Researcher: How does a binder cover a largely helical patch of alanine, valine, leucine and phenylalanine while also satisfying the charged and amide side chains beside them? That is the problem this site on Leucine-rich repeat-containing protein 20, from Coleoidea, poses for a 63-residue minibinder.

The target, possibly one domain of the protein: MAHSQAGADVANVVNRCNSAKQDKKLDLSGCKLIQIPEAVYFLMKNVCVESLVLTNNQIPRLPKKFGVVFPGISELCLKKNKFSSLPDEIQDLSNLQSLDISFNSFTCIPNAVYRLPKLVNLNAENNSITDVDQEKLEGMASIEEVNLCNNPIPADQQRALQDIAEIHVLVGS

The starting binder: METEKEKELIEIYADLFKELFDLDQVMTEEELREAGRRFLERARNKELTIDEIIQEMAEVLAE

Modelled complex:
Amino acid sequence: MAHSQAGADVANVVNRCNSAKQDKKLDLSGCKLIQIPEAVYFLMKNVCVESLVLTNNQIPRLPKKFGVVFPGISELCLKKNKFSSLPDEIQDLSNLQSLDISFNSFTCIPNAVYRLPKLVNLNAENNSITDVDQEKLEGMASIEEVNLCNNPIPADQQRALQDIAEIHVLVGS
Amino acid sequence: METEKEKELIEIYADLFKELFDLDQVMTEEELREAGRRFLERARNKELTIDEIIQEMAEVLAE
């Protein structure tokens, strides 16, 4: 019945939050979310979450307060959602090392991503990215791997990106 | 036997269920009020933190 399913879905999210209080890994993958519920922000406010996985939901944006609740994350996975932008405050995630924005609706790499001081891995495959700011990419302090496969990037830019010596850039289809 | 004050609390709790858990697309207003009534019974004469409120509300929905 529809309302009994709603109770189960809520319990599932709350149980995942309670688990994350113990191991600092919040996995909300496949939770039928259109946004991170307010209850999650309240439950996680004083938890030092290290990994947040939101894979396979229907979320189109993160609120500005996201970074206030999750300031210490090292891993953020937004794979298979409805994102086309990220708030500028994402740049304040000073411990973020792994970001997955694959299978979304981005048309560019958000500017805040280029400012992440410890980002090592960026997965942006399967978006609608048409242009990459190569100067900003090469200016990133810690970046090692960028996956841009299955994006409509012009062939000449793909070749330029592959020629970057210090960053392994994956392009093509 | 709901007093007028209790009716006001039930509406507040129904709104809180809706806002905390994004339930406006999956539960009717009457279902949310019934959840509010069940929560009122659990919370009556208790001082609950926001964490405890969320846990109790999740339990109400799981009933």
């Amino acid at each position: 019945m529809a309302h009994s399913q709603a109770g189960a879905d809520v319990a599932n999210v709350v149980n995942r939050c309670n688990s994350a209080k113990q191991d600092k890994k919040l996995d909300l993958s496949g939770c039928k979310l259109i946004q991170i519920p307010e209850a999650v922000y309240f439950l996680m406010k004083n938890v030092c979450v290290e990994s947040l996985v939101l894979t396979n939901n229907q979320i189109p944006r993160l609120p500005k307060k996201f970074g206030v609740v999750f300031p210490g994350i090292s891993e953020l996975c937004l794979k298979k959602n409805k994102f086309s932008s990220l708030p500028d405050e994402i740049q304040d995630l000073s411990n973020l090392q792994s970001l997955d924005i694959s299978f979304n609706s981005f048309t560019c790499i958000p500017n805040a991503v280029y400012r992440l001081p410890k980002l090592v891995n960026l997965n942006a495959e399967n978006n609608s990215i048409t242009d990459v700011d190569q100067e900003k990419l090469e200016g990133m302090a810690s970046i090692e791997e960028v996956n841009l496969c299955n994006n409509p990037i012009p062939a000449d830019q793909q070749r330029a990106l592959q020629d970057i010596a210090e960053i392994h850039v994956l392009v093509g289809s | 036997m709901e007093t007028e004050k209790e009716k006001e609390l039930i509406e507040i709790y129904a709104d809180l269920f809706k806002e905390l858990f994004d339930l406006d697309q999956v539960m009717t207003e009457e279902e949310l009020r019934e959840a509010g009534r069940r929560f009122l019974e659990r919370a009556r004469n208790k001082e609950l933190t926001i964490d405890e409120i969320i846990q109790e509300m999740a339990e109400v929905l799981a009933e």

Modeller: All structures here are computed, and the effects on binding are predicted from those modelled interfaces, not measured. Each round mutates the best binder so far, the parent, and is judged against it.

Researcher: The binder's loop residue Thr28 makes no lasting target contact. Would you expect Thr28→Ser to help engagement?

Modeller: No, predicted engagement seems unaffected, so the parent stays. Serine makes no lasting contact either, which may be why the methyl group isn't missed.

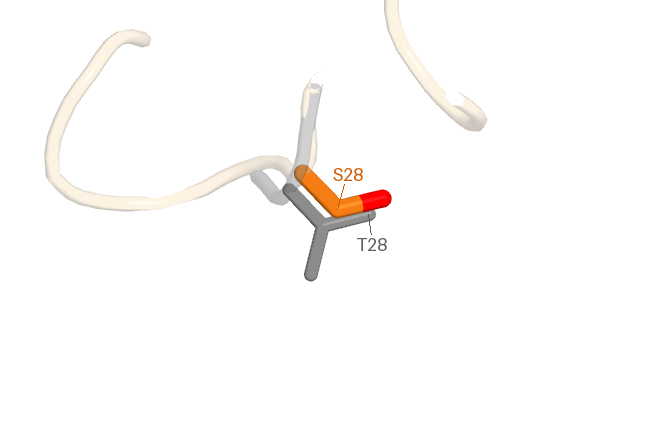
Thr28→Ser, with the old side chain gray and the new one orange; target residues, blue in close-ups, are too distant to appear. In every panel, a dashed line is a polar contact in that particular model; a bond that most other predictions lack is treated as absent in the text.

Researcher: Leu20, in binder helix 1, rests against the target's Glu38, Ala39 and Phe42, and hydrogen-bonds backbone to backbone with Ala39. True or false: Leu20→Val would boost affinity.

Modeller: False; predicted affinity falls sharply, and the binder cannot be placed reliably. Valine is shorter and less suited to helices, so it may weaken both the packing and the backbone geometry.

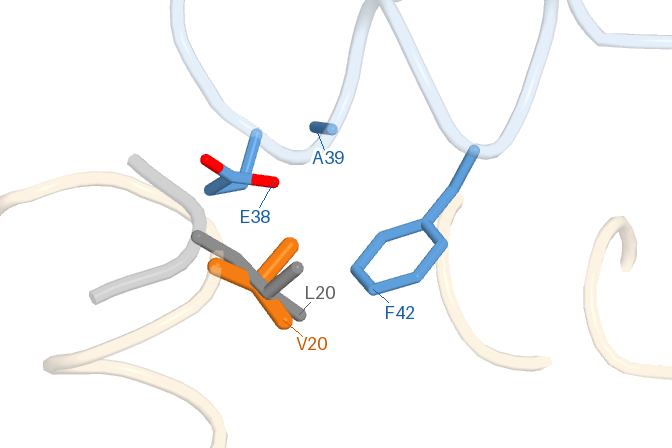
Leu20→Val beside the target's Glu38, Ala39 and Phe42.

Researcher: Ile50, in binder helix 3, leans on the target's Phe42. Which binds more tightly, Ile50→Pro or the parent?

Modeller: Neither; they look equivalent in the predictions, and the parent is kept. Proline has no persistent target contact, suggesting that isoleucine's contribution is modest.

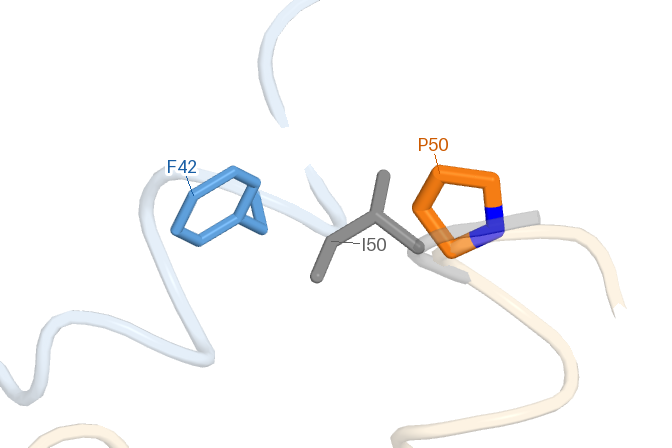
Ile50→Pro beside the target's Phe42.

Researcher: Phe21 in binder helix 1 touches the target's Val10 and Ala39, while Ala58 in helix 3 meets the target's Val14. Would Phe21→Val with Ala58→Leu make the binder better?

Modeller: Probably not; it looks much worse, with no dependable bound arrangement. Valine may leave a hollow and leucine may crowd its neighbours, but their effects cannot be separated.

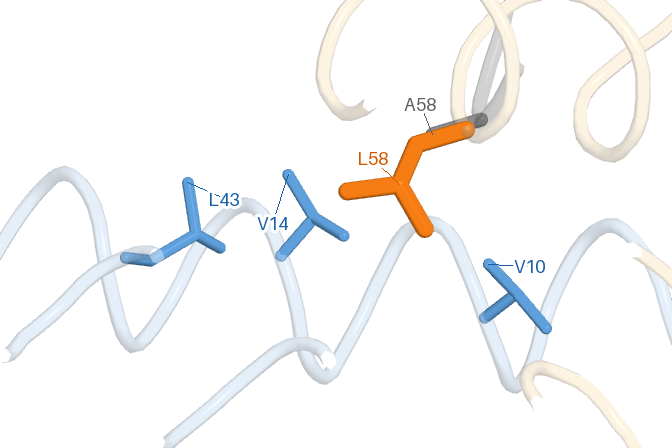
Ala58→Leu, overlaid on the parent's pose, with the target's Val10, Val14 and Leu43.

Researcher: Glu19, in binder helix 1, only grazes the target's Glu38. Would you expect Glu19→Asp to help engagement?

Modeller: Yes, it is predicted to help, and this becomes the parent. Aspartate also just brushes Glu38, so contacts don't explain the gain. The shorter side chain might ease repulsion between the acids.

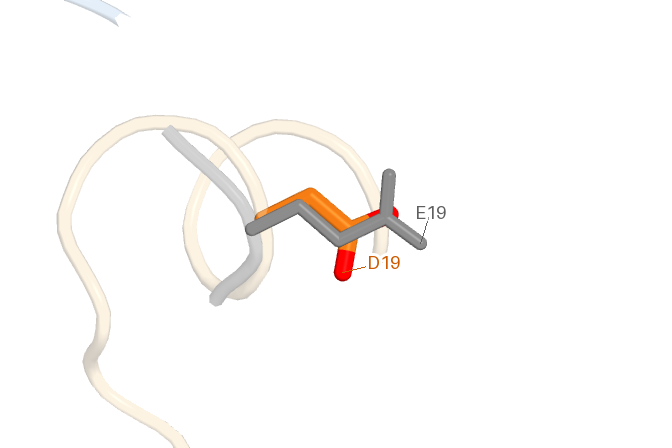
Glu19→Asp, with no target residue near enough to draw.

Researcher: Leu61, in binder helix 3, lies against the target's Val10. True or false: Leu61→Arg would raise affinity.

Modeller: False; computed affinity drops steeply, and the binder's position becomes uncertain. A charged group is probably a poor partner for that nonpolar surface.

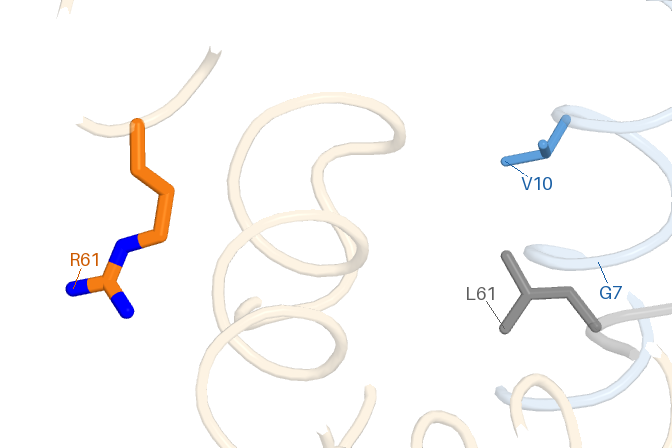
Leu61→Arg, overlaid on the parent's pose, with the target's Gly7 and Val10.

Researcher: The binder's loop residue Asp22 touches and hydrogen-bonds to the target's Gln35. Asp51, in helix 3, forms a salt bridge with the target's Lys21. Compare Asp22→Ser plus Asp51→Leu with the parent: which binds more tightly?

Modeller: The parent, by a wide predicted margin. Serine keeps the Gln35 contacts, while leucine gives up the salt bridge and rests on the target's Leu43. Losing either acid, or both, could be responsible.

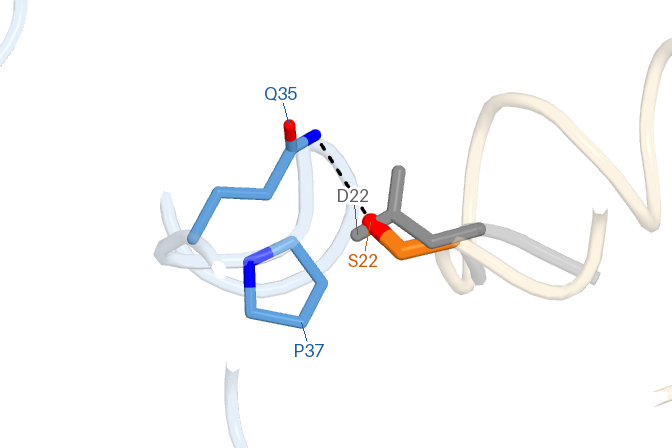
Asp22→Ser beside the target's Gln35 and Pro37.

Researcher: The binder's Ile50 still meets the target's Phe42. Would Ile50→Met be an improvement?

Modeller: Probably, yes, and it is carried forward. Methionine also contacts Phe42. Its flexible, sulfur-containing chain may fit the aromatic ring better than branched isoleucine does.

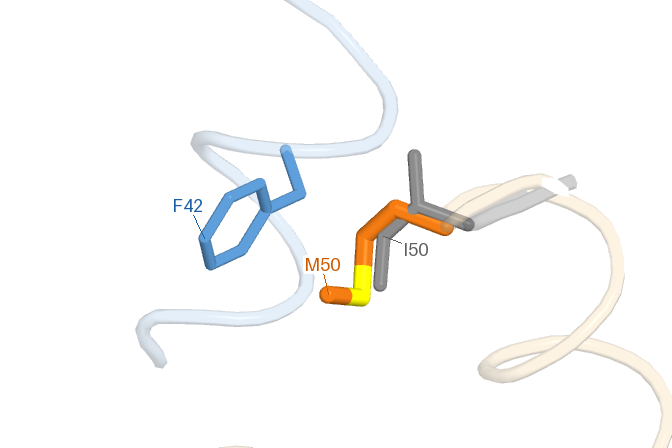
Ile50→Met beside the target's Phe42.

Researcher: Would you expect Asp22→Arg, at the binder's hydrogen bond with the target's Gln35, to help engagement?

Modeller: No, it is predicted to hinder engagement badly. Arginine still touches and bonds to Gln35, so the contacts offer no explanation. Reversed charge or added bulk may be the cost.

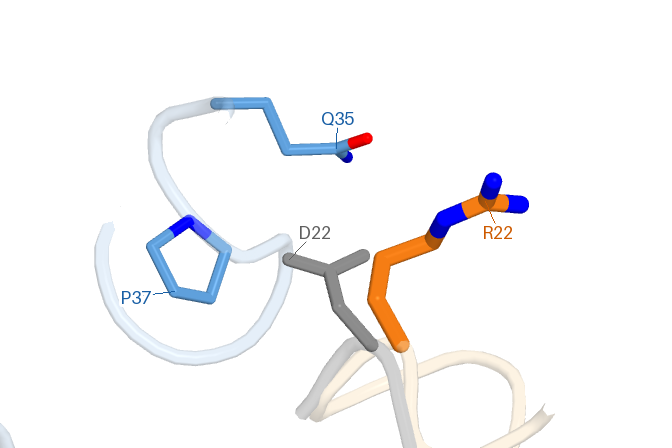
Asp22→Arg beside the target's Gln35 and Pro37.

Researcher: Gln55, in binder helix 3, hydrogen-bonds to the target's Asn18. True or false: Gln55→Arg would boost affinity.

Modeller: False; modelled affinity is far lower, although the hydrogen bond survives. One possibility is that the new positive charge sits unfavorably near the target's Lys21.

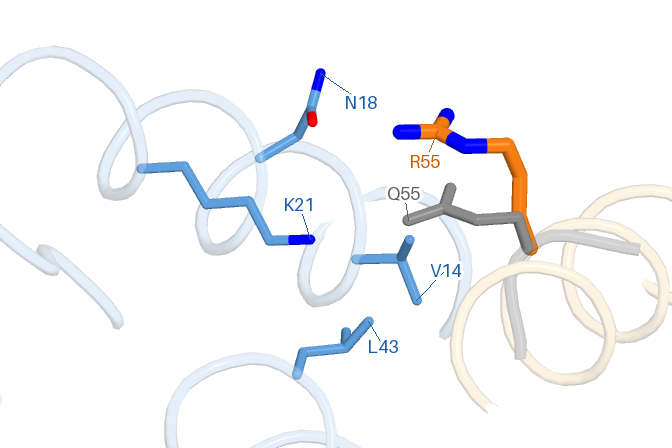
Gln55→Arg with the target's Val14, Asn18, Lys21 and Leu43.

Researcher: The binder's Asp51 pairs with the target's Lys21 and touches its Leu43. Which holds more tightly, Asp51→Gln or the parent?

Modeller: Neither; predicted binding is about level, so aspartate stays. Glutamine hydrogen-bonds to the target's Lys21 and Phe42 backbone, which may compensate for the lost salt bridge.

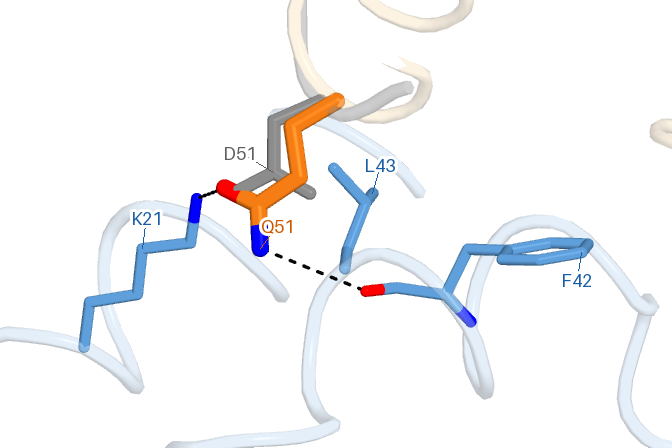
Asp51→Gln with the target's Lys21, Phe42 and Leu43.

Researcher: Glu56, in binder helix 3, has no consistent partner on the target. Would Glu56→Asp make the binder better?

Modeller: Probably not; it looks worse. Aspartate finds no partner either, so contacts don't account for it. Its lower helix propensity could unsettle helix 3.

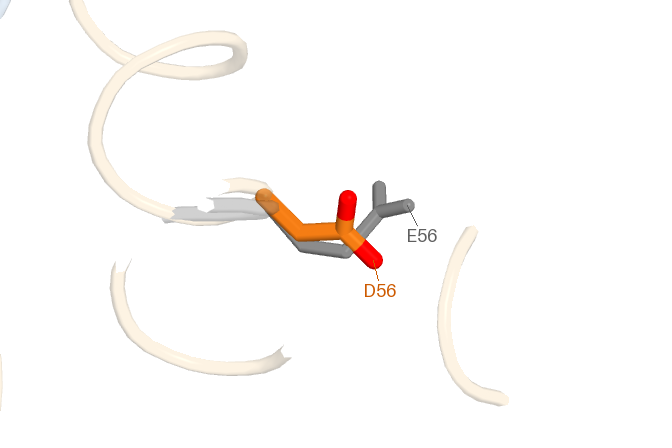
Glu56→Asp, with no target residue close enough to show.

Researcher: Would you expect Asp22→Glu, lengthening the binder acid that bonds to the target's Gln35, to help engagement?

Modeller: No, computed engagement is much poorer. Glutamate keeps the Gln35 contacts and also reaches the target's Pro37. Negative charge alone seems insufficient, and the extra length may disturb the loop's fit.

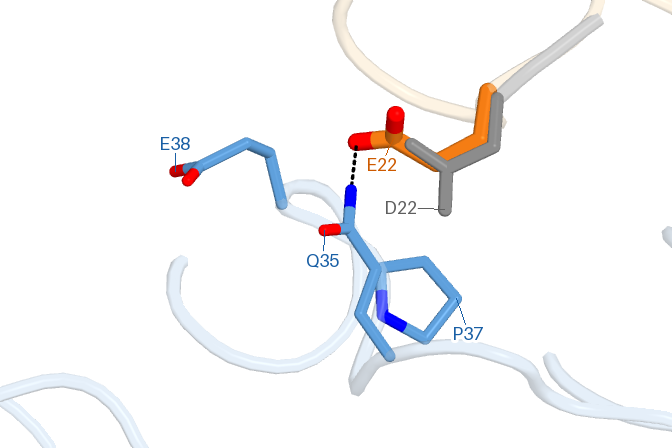
Asp22→Glu with the target's Gln35, Pro37 and Glu38.

Researcher: Neither Asp15 in binder helix 1 nor Ala62 in helix 3 keeps contact with the target. True or false: Asp15→Asn with Ala62→Gln would raise affinity.

Modeller: True, predicted affinity goes up, and both mutations join the parent. Gln62 settles against the target's Ala11, while Asn15 remains without a regular partner. The added packing may help, but so might removing the charge at 15; neither is tried alone.

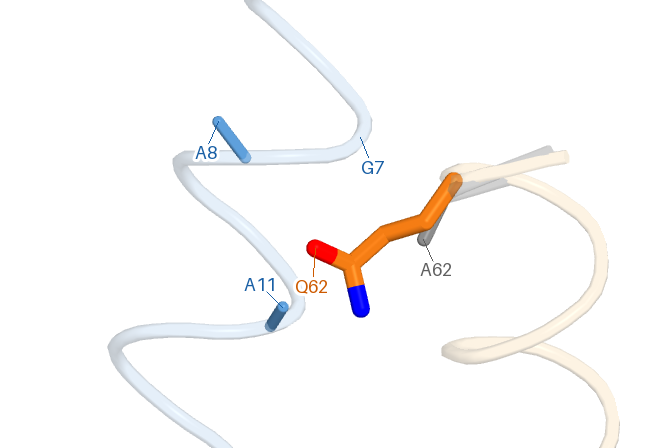
Ala62→Gln with the target's Gly7, Ala8 and Ala11.

Researcher: In this parent, Asp22 still bonds to the target's Gln35. Compare Asp22→Asn with it: which binds more tightly?

Modeller: The parent is predicted to. Asparagine retains the Gln35 contacts and touches the target's Pro37. Since it is about aspartate's size but neutral, charge probably matters here.

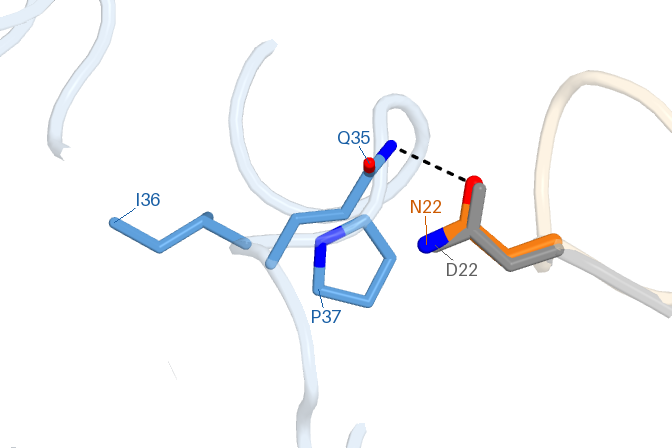
Asp22→Asn with the target's Gln35, Ile36 and Pro37.

Researcher: The binder's Leu20 nestles against the target's Glu38, Ala39 and Phe42, with backbone hydrogen bonds to Glu38 and Ala39. Its Leu61 covers the target's Val10. Would Leu20→Lys with Leu61→Phe improve it?

Modeller: Probably not; it looks far worse, and no trustworthy placement emerges. Lysine may bury a charge, and phenylalanine may be too bulky, but this round cannot apportion the damage.

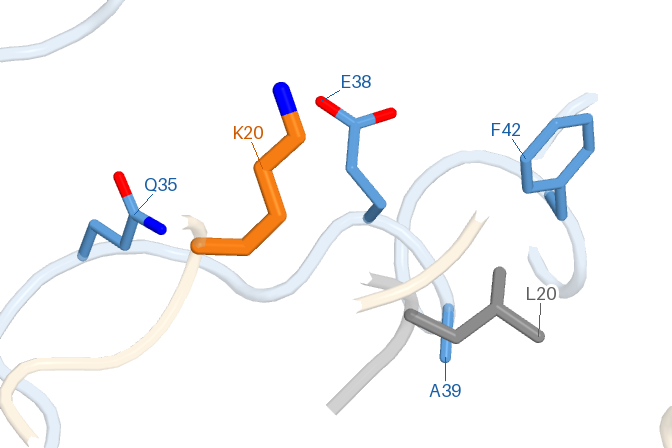
Leu20→Lys, overlaid on the parent's pose, with the target's Gln35, Glu38, Ala39 and Phe42.

Researcher: With Asn15 and Gln62 now in the binder, and its Asp22 still against the target's Gln35, would you expect Asp22→Glu to help?

Modeller: No, it is again expected to hinder engagement, plainly though less severely. Glutamate keeps Gln35 and adds the target's Pro37 as before, which again suggests a preference for the shorter acid.

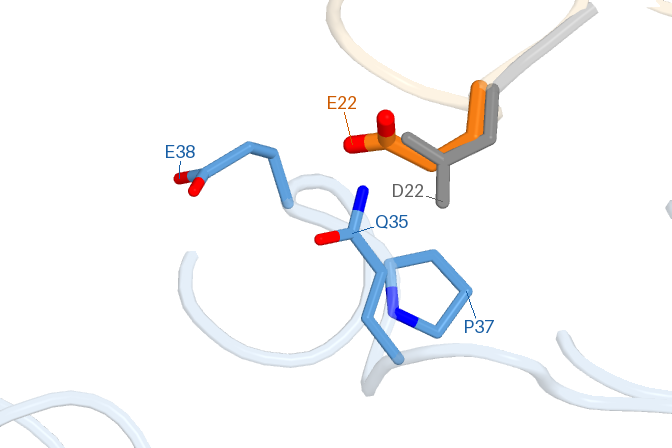
Asp22→Glu beside the target's Gln35, Pro37 and Glu38.

Researcher: The binder's loop residue Met27 lies on the target's His3 and Ala6, and its Asp22 touches and bonds to the target's Gln35. True or false: Asp22→Arg with Met27→Trp would boost affinity.

Modeller: False; predicted affinity falls a long way. Arginine keeps only the hydrogen bond to Gln35, and tryptophan only the His3 contact. Elsewhere, binder Leu61 gains contact with target Gly7, and binder Leu20 loses its packing against target Glu38, suggesting a shifted fit. Arginine alone is very harmful in an earlier parent, so tryptophan's share is unclear.

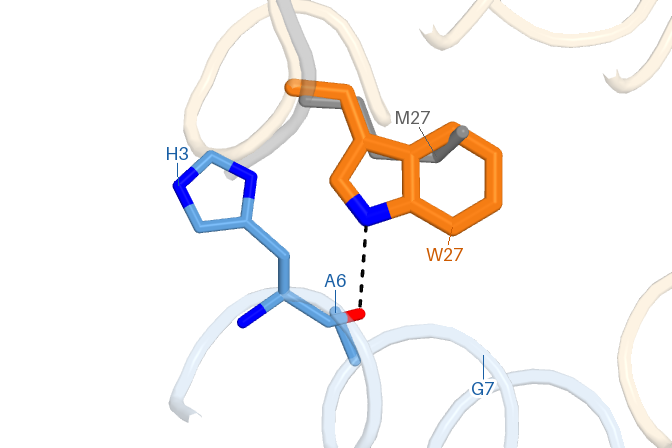
Met27→Trp with the target's His3, Ala6 and Gly7.

Researcher: Which design comes out best overall?

Modeller: The one carrying Asp15→Asn, Glu19→Asp, Ile50→Met and Ala62→Gln. It is predicted to bind far better than the start, with a confidently modelled interface.

Its sequence: METEKEKELIEIYANLFKDLFDLDQVMTEEELREAGRRFLERARNKELTMDEIIQEMAEVLQE

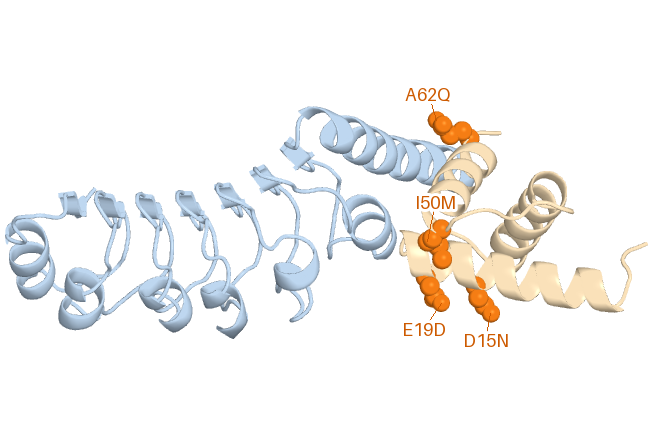
The whole final complex, with the target pale blue, the binder pale orange and side chains that differ from the start as orange spheres.

Researcher: What does this target want from a binder?

Modeller: The predictions favor a closely fitted nonpolar face. Naming the binder's residue first, that means Leu20 against Glu38, Ala39 and Phe42, Phe21 and Leu61 against Val10, Ala58 against Val14, and Met50 against Phe42. The binder's Val26, Met27 and Ile54 complete that face, though none is tested alone.

Among the binder's polar positions, they favor short, acidic Asp22 at the target's Gln35, neutral Gln55 at its Asn18, and either aspartate or glutamine at 51 for its Lys21. They also prefer the binder's Asp19, and Asn15 with Gln62 as a pair.

They argue against valine at binder position 20, arginine at 22, 55 or 61, aspartate at 56, and even close substitutes for Asp22. Keeping a hydrogen bond or adding a contact does not ensure better predicted binding; the side chain's length and charge appear to matter too.